User: A lysine sits beside a row of hydrophobic residues on one helix of my target, a nucleotidyltransferase domain-containing protein from Rhodothermales. What suits this site?

Target sequence: MTAVLPDSTPPHVRAALAEAKARLEAIYGDRLVRVVLYGSRARGDARPDSDVDLLVVLRGDYQAHRELKDRLVPVTLDLLDRYGVAVSAQPYGDGELRNHTLTFPRNVDREGVTL

Starting minibinder, 83 residues: SPFISPGMSEEKKIKGRKRVKLIEKLLRPVKEHQRELKEYPQSGEELTDRIDYAFSYAADIASQFFGLPLETVEDILEEKLAQ

Predicted structure:
Amino acid sequence: MTAVLPDSTPPHVRAALAEAKARLEAIYGDRLVRVVLYGSRARGDARPDSDVDLLVVLRGDYQAHRELKDRLVPVTLDLLDRYGVAVSAQPYGDGELRNHTLTFPRNVDREGVTL
Amino acid sequence: SPFISPGMSEEKKIKGRKRVKLIEKLLRPVKEHQRELKEYPQSGEELTDRIDYAFSYAADIASQFFGLPLETVEDILEEKLAQ
Repeated sequence: MTAVLPDSTPPHVRAALAEAKARLEAIYGDRLVRVVLYGSRARGDARPDSDVDLLVVLRGDYQAHRELKDRLVPVTLDLLDRYGVAVSAQPYGDGELRNHTLTFPRNVDREGVTL
Repeated sequence: SPFISPGMSEEKKIKGRKRVKLIEKLLRPVKEHQRELKEYPQSGEELTDRIDYAFSYAADIASQFFGLPLETVEDILEEKLAQ
């Protein structure tokens, strides 16, 4: 594991993140640029029951997300069933995160942890 | 919650409550992007596309979690967002 997660990250969340990354790599292959953890789990101020927010950064200007969301649904279902961890995973194009006009890309740049 | 019935076993109710919590979390980007549309109307096509994605994702998850037709789930989620 190469990510530097906050020390307070519970072991079951670490396990869920590792599985999420592996499954996303298998789903997207060379299209996957990176998986970014953001929100309270990235900041280190999460409560024990806090969600996990993931950004799935894909190569190019991503507009075909409908086809790819069907592949994300099983990941979300299995992580909740297996680890009790509520994971939100949203695909973004790698060019979209460089658009700092919107508050969300700026916040991800500032506090995101690449898994 | 419209997804959890009083007749369910306690185990199913606990599982259902965790699933409802995730659905509510998946709807947060819908609300956030709707707010951003007001602030950044020049990004309207991008934000509308993200709203459509986030809503569809939440709806697909809820449909699978609760065994409900997608149209029924979409109606329920639209009502929640209107509140």

Advisor: That lysine is target K69, and the binder's second helix lies against it, while the first helix reaches a group of target aspartates. Every structure and binding effect here is computed rather than measured. Each step edits the running best and is compared with it, and only improvements carry forward.

User: Binder I61, on helix 2, rests against target V73, T76 and L77. How is binding affected by I61L?

Advisor: It isn't, really, in the prediction. Leucine keeps T76 and L77 but leaves V73. These similarly sized hydrophobic side chains seem interchangeable here, and the start remains the running best.

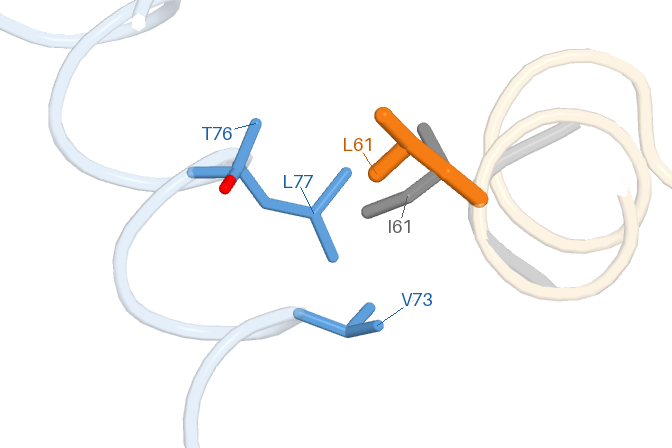
I61L beside target V73, T76 and L77, with the old side chain gray, the new one orange and target residues blue. Dashes in these pictures mark polar contacts in a single prediction; the discussion ignores those that don't recur across predictions.

User: On helix 1, binder L22 touches target T76 and A86, and L26 touches target S88. On helix 2, R50 hydrogen-bonds to target Y92 and pairs with E96. Is binding better after L22R, L26T and R50Y, or not?

Advisor: Not. It's predicted to be far worse, and the binder can't be placed reliably. Losing two hydrophobic side chains and a salt bridge could explain that, but no single edit can be blamed.

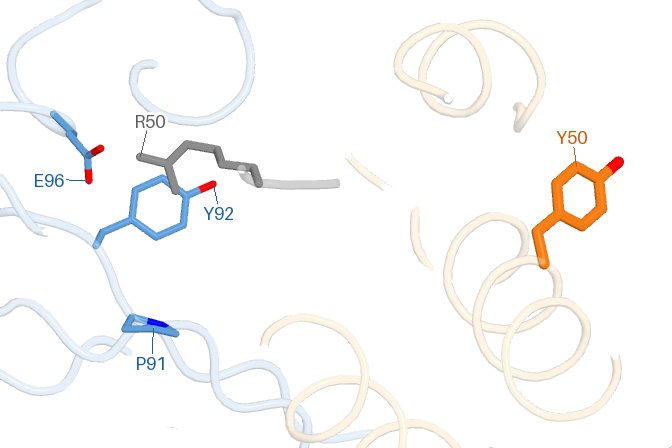
R50Y laid onto the earlier design's pose, near target P91, Y92 and E96.

User: Binder loop residue Y40 lies against target T101 and L102, hydrogen-bonding to the T101 backbone. Hypothetically, would Y40S make binding worse or better?

Advisor: Neither, as modelled. Serine makes no lasting contact, which suggests the ring is dispensable.

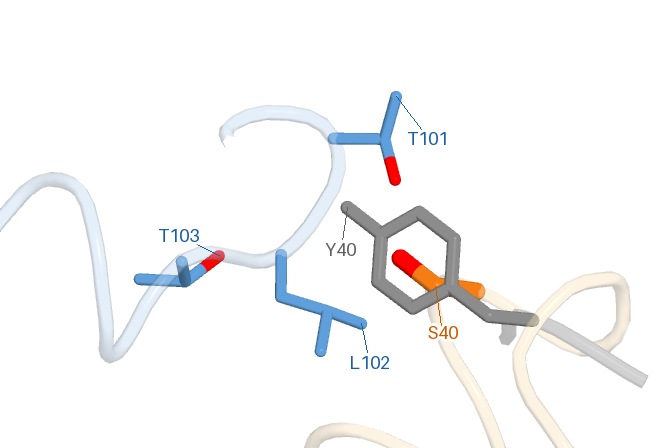
Y40S near target T101, L102 and T103.

User: Binder S56, on helix 2, touches target K69. What does S56V do to binding?

Advisor: It lowers predicted binding. Valine only grazes K69, and binder D60 loses its salt bridge to that lysine. The branched side chain may disturb the charge pair.

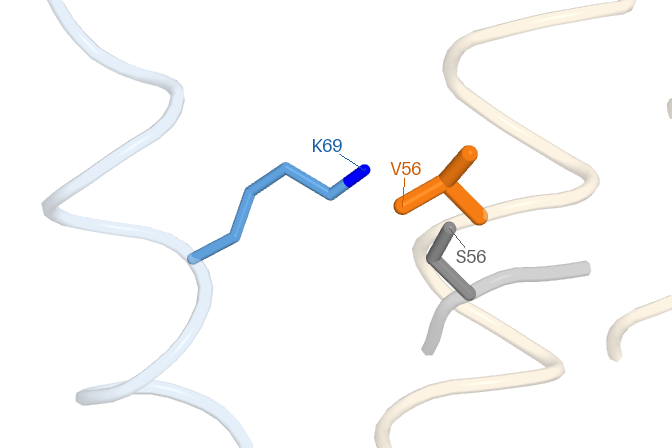
S56V beside target K69.

User: Binder L22 touches target T76 and A86, K25 on helix 1 pairs with target D51 and D53, and binder D49 on helix 2 skims target Q63 and H65. Is binding better after L22H, K25G and D49M?

Advisor: Not better; computed binding is about unchanged. Histidine keeps A86, glycine loses the salt bridges, and methionine meets Q63. Those bridges may add little, unless the edits offset each other.

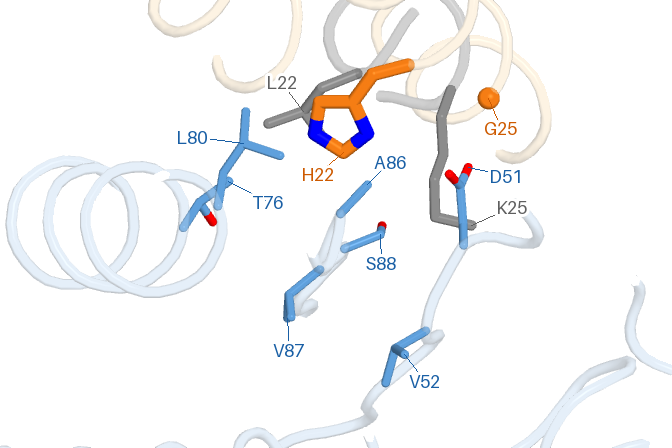
L22H and K25G near target D51, T76, A86 and S88.

User: Binder F65, on helix 2, covers target L77 and L80. Would F65L make this binder worse or better?

Advisor: Better, by prediction, so F65L joins the running best. Leucine touches the same pair, and binder Y57 gains a hydrogen bond to the backbone of target A89. A smaller side chain may let the helix settle differently in this design.

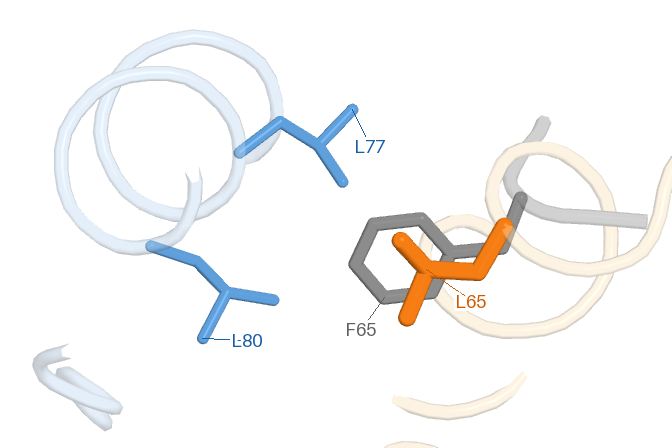
F65L beside target L77 and L80.

User: Binder K25 now contacts target D49 and D51. Y57, on helix 2, touches target L72 and V73 and hydrogen-bonds to T76 and the V87 and A89 backbone. How do K25E and Y57S affect binding?

Advisor: Hardly at all, as modelled. Glutamate sits near the like charges of target D51 and D53, and serine just brushes K69. New contacts from binder K21 to target D49 and D51 may compensate.

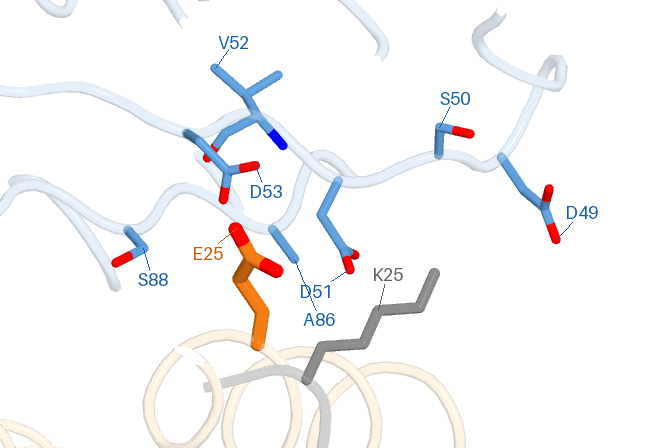
K25E near target D49, D51, D53 and S88.

User: Binder L26 touches target S88, E36 on helix 1 grazes target T103 and F104, and R50 bonds with target P91, Y92 and E96. Is binding better after L26T, E36G and R50W, or not?

Advisor: Not. The prediction is far worse, with no dependable placement. Both variants combining L26T with an aromatic at 50 fare this way, so L26, R50 or both probably matter.

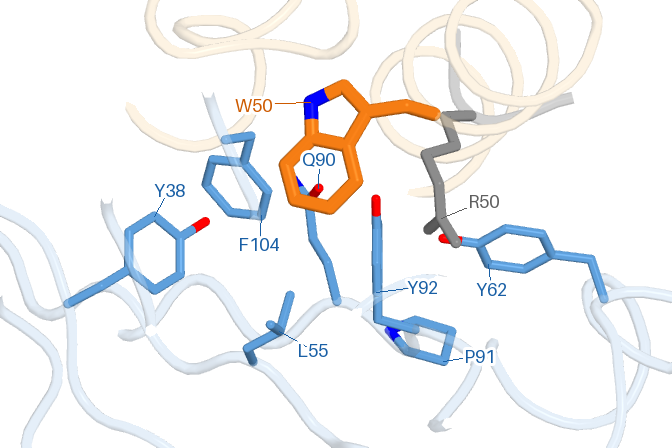
R50W near target Y62, Q90, P91 and Y92.

User: Binder Y57 has those contacts with target L72, V73, T76, V87 and A89. Hypothetically, would Y57V alone be worse or better?

Advisor: Neither better nor worse in the prediction. Valine touches target K69 instead, and binder R28 gains a salt bridge to target D53. The interface seems able to rearrange without this well-connected tyrosine.

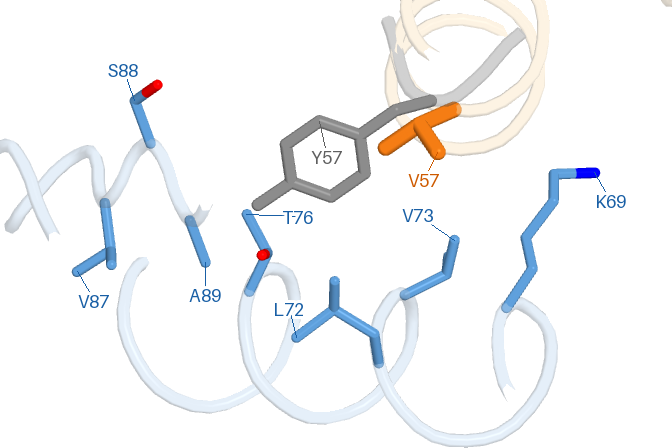
Y57V near target K69, L72, V73 and T76.

User: Binder D49 scarcely reaches target Q63. How is binding affected by D49V?

Advisor: Predicted binding stays about level. Valine rests on target Y62, apparently too peripheral a contact to matter.

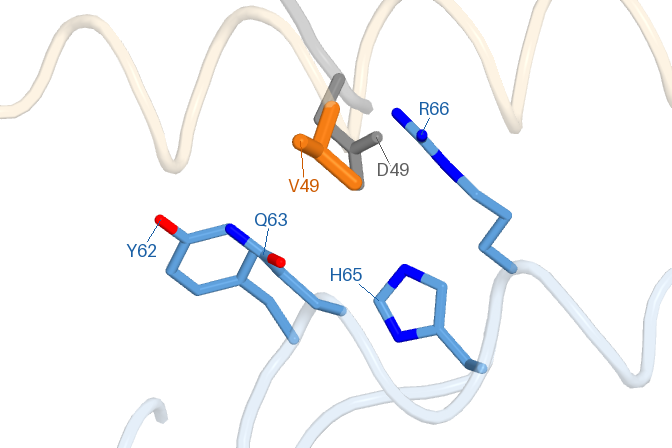
D49V near target Y62, Q63 and H65.

User: Binder P29, on helix 1, touches target Q90. Y53, on helix 2, touches target K69 and P91 and hydrogen-bonds to the A89 backbone. Is binding better after P29V and Y53F?

Advisor: Better, yes, as computed, and both carry forward. Valine keeps Q90, while phenylalanine gives up the hydrogen bond and sits among target Y62, R66, K69 and P91. Removing proline may steady the helix, or the less polar ring may fit better; this step can't separate them.

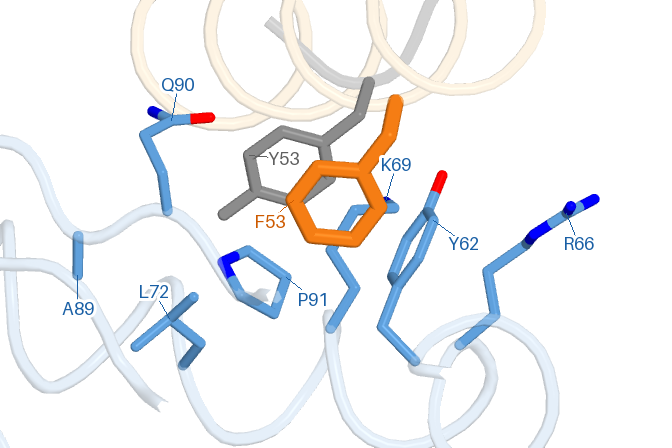
Y53F among target Y62, R66, K69 and P91.

User: Binder I61 now touches target V73 and T76. Would I61W make binding worse or better?

Advisor: Far worse, the prediction says. Tryptophan touches the same residues, but binder L26, Y40 and S56 lose contacts with target S88, T101 and K69, respectively. Its bulk probably shifts the binder.

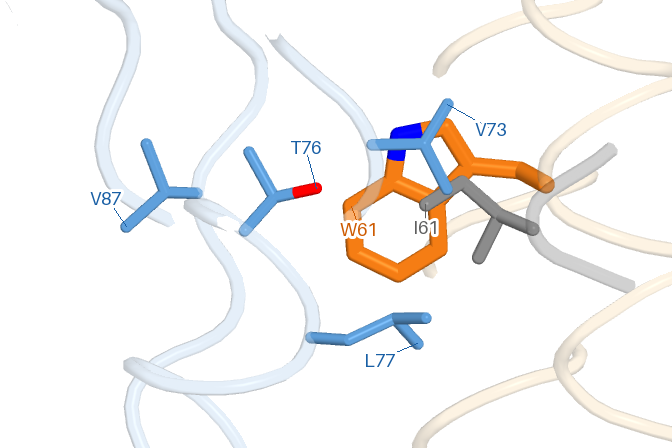
I61W beside target V73, T76 and L77.

User: Binder R19, on helix 1, grazes target L80, loop residue S43 grazes target N99 and L102, and I61 touches target V73 and T76. How do R19L, S43F and I61L affect binding?

Advisor: Positively, by prediction, and all three enter the running best. L19 settles on target L80, F43 on target N99, T101 and L102, and L61 on target T76 and L77. Binder K15 also gains target L80 and D81. Since I61L alone is neutral in the starting design, added hydrophobic contact at 19 or 43 is the likelier cause.

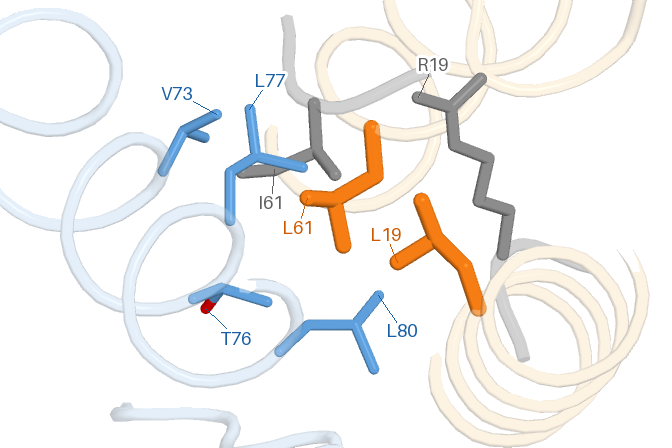
I61L and R19L near target V73, T76, L77 and L80.

User: Binder K18, on helix 1, touches target L80 and hydrogen-bonds to the G84 backbone. Is binding better after K18Q, or not?

Advisor: Not better; it's modelled as much the same. Glutamine bonds to the backbone of target D49 instead, seemingly an even trade.

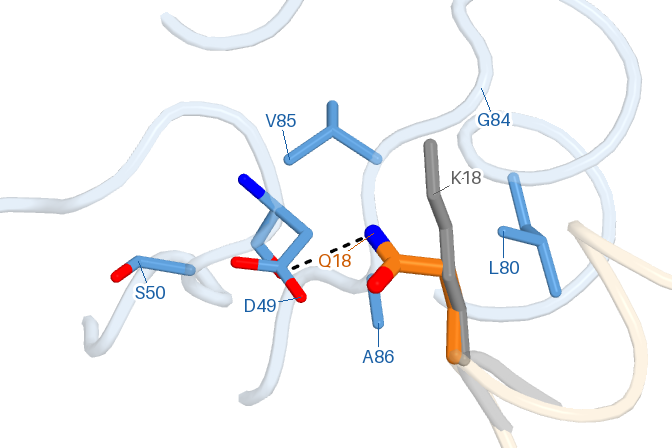
K18Q near target D49, L80 and G84.

User: Binder L70, on helix 3, has no consistent contact with the target. Would L70H hurt binding or help it?

Advisor: Neither is expected. Histidine also stays off the target, which probably explains it.

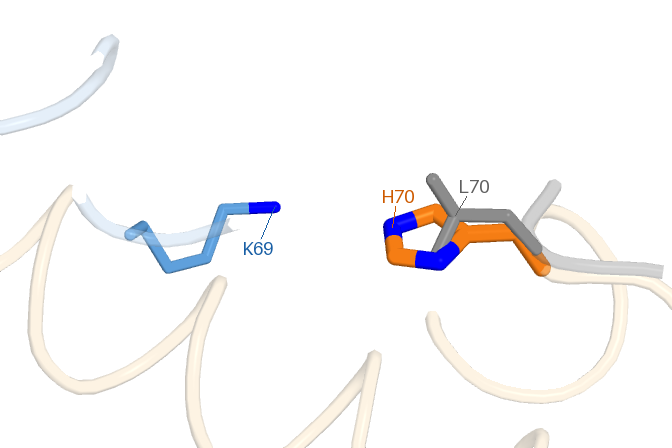
L70H shown with target K69.

User: Binder E36 now touches target L102 and hydrogen-bonds to T103. How does E36I affect binding?

Advisor: It doesn't, really, as computed. Isoleucine keeps L102 without the hydrogen bonds. Binder H33 and E46 pick up target T103, perhaps covering the loss.

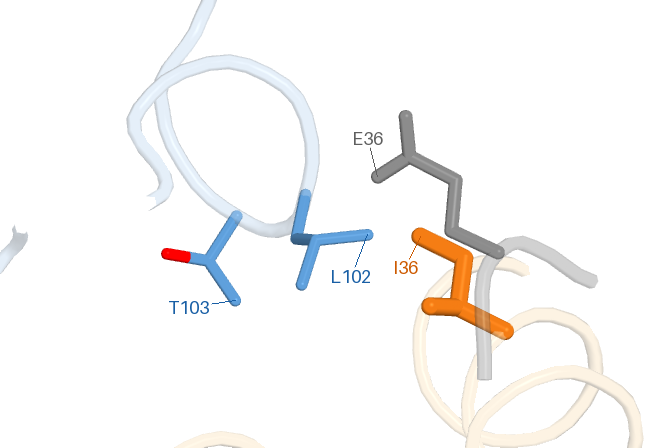
E36I beside target L102 and T103.

User: Binder E46, on helix 2, lies against the like-charged target E96. Is binding better after E46S?

Advisor: No, it's essentially unchanged in the prediction. Serine replaces the apparent repulsion with a hydrogen bond to E96, so the contacts don't explain the lack of gain.

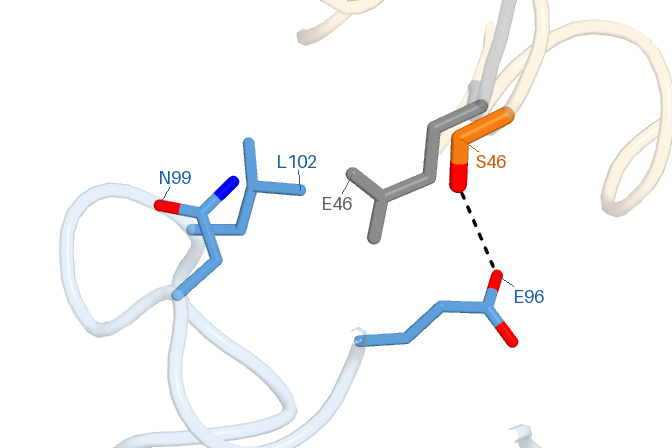
E46S near target E96, N99 and L102.

User: Binder D49 skims target Y62 and H65, and L61 touches target T76 and L77. Hypothetically, would D49N with L61Y be worse or better?

Advisor: Worse, as modelled. N49 makes a backbone hydrogen bond with target Y62, and Y61 touches target V73 and bonds to T76, but binder L19 loses target L80. The ring is the likelier cause, given the result with tryptophan and the tolerance for other edits at 49.

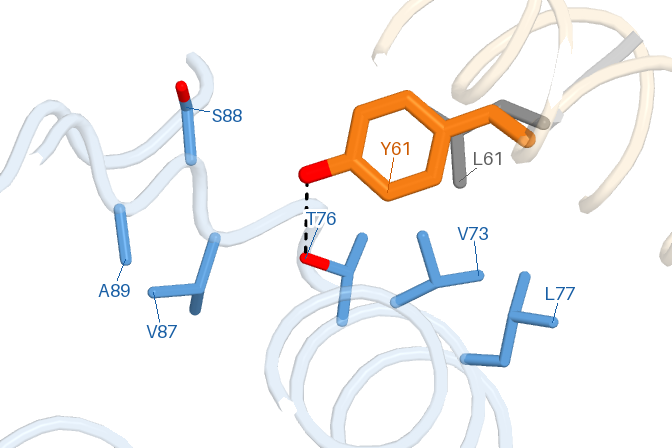
L61Y near target V73, T76 and L77.

User: Binder L65 now lacks any lasting target contact. How is binding affected by L65F?

Advisor: Positively, in the prediction, making this the running best. Phenylalanine reaches target L77 and L80 again. Both directions of this swap are favored in different designs, so the preferred size probably depends on the intervening edits, perhaps those at binder 19 and 61.

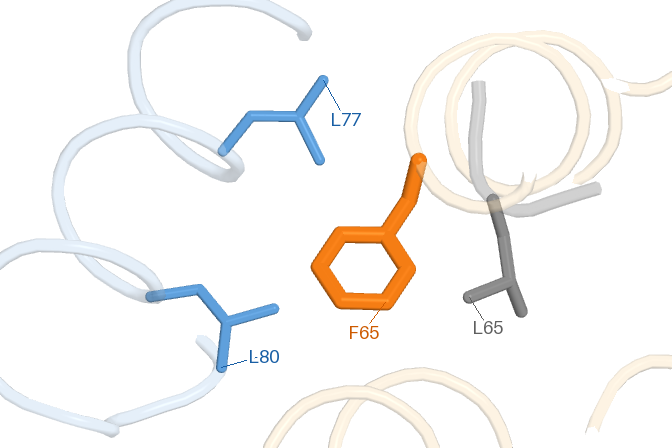
L65F beside target L77 and L80.

User: Which design is best overall?

Advisor: That one, which is predicted to bind far better than the start. It carries R19L, P29V, S43F, Y53F and I61L, with F65 restored.

Final sequence: SPFISPGMSEEKKIKGRKLVKLIEKLLRVVKEHQRELKEYPQFGEELTDRIDFAFSYAADLASQFFGLPLETVEDILEEKLAQ

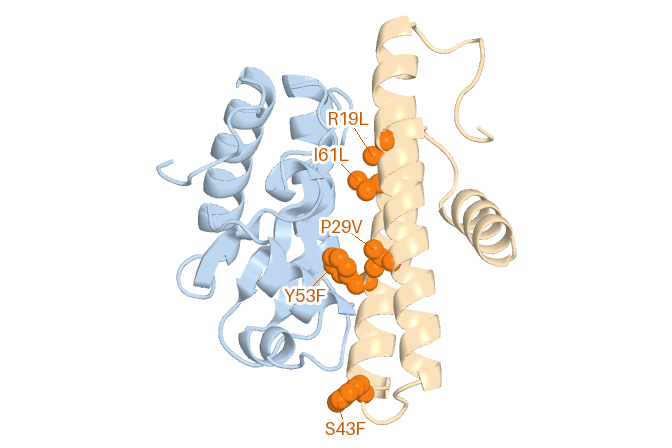
The final complex, with the target pale blue, the binder pale orange and side chains that differ from the start as orange spheres.

User: What does this target want from a binder?

Advisor: The predictions favor well-fitted hydrophobic side chains along target V73, T76, L77 and L80: leucine or isoleucine at binder 61, and phenylalanine or leucine at 65, depending on its surroundings. They also favor binder L19 with F43, which covers the target loop around L102, and V29 with F53, though these are supported only in combination.

They favor keeping binder R50 against target Y92 and E96, together with L26, and a small serine at 56 beside the salt bridge from binder D60 to target K69. Binder 18, 25, 36, 40, 46, 49 and 57 appear more forgiving. The edits to avoid, as modelled, are large aromatics at 61, valine at 56, and an aromatic at 50 combined with threonine at 26.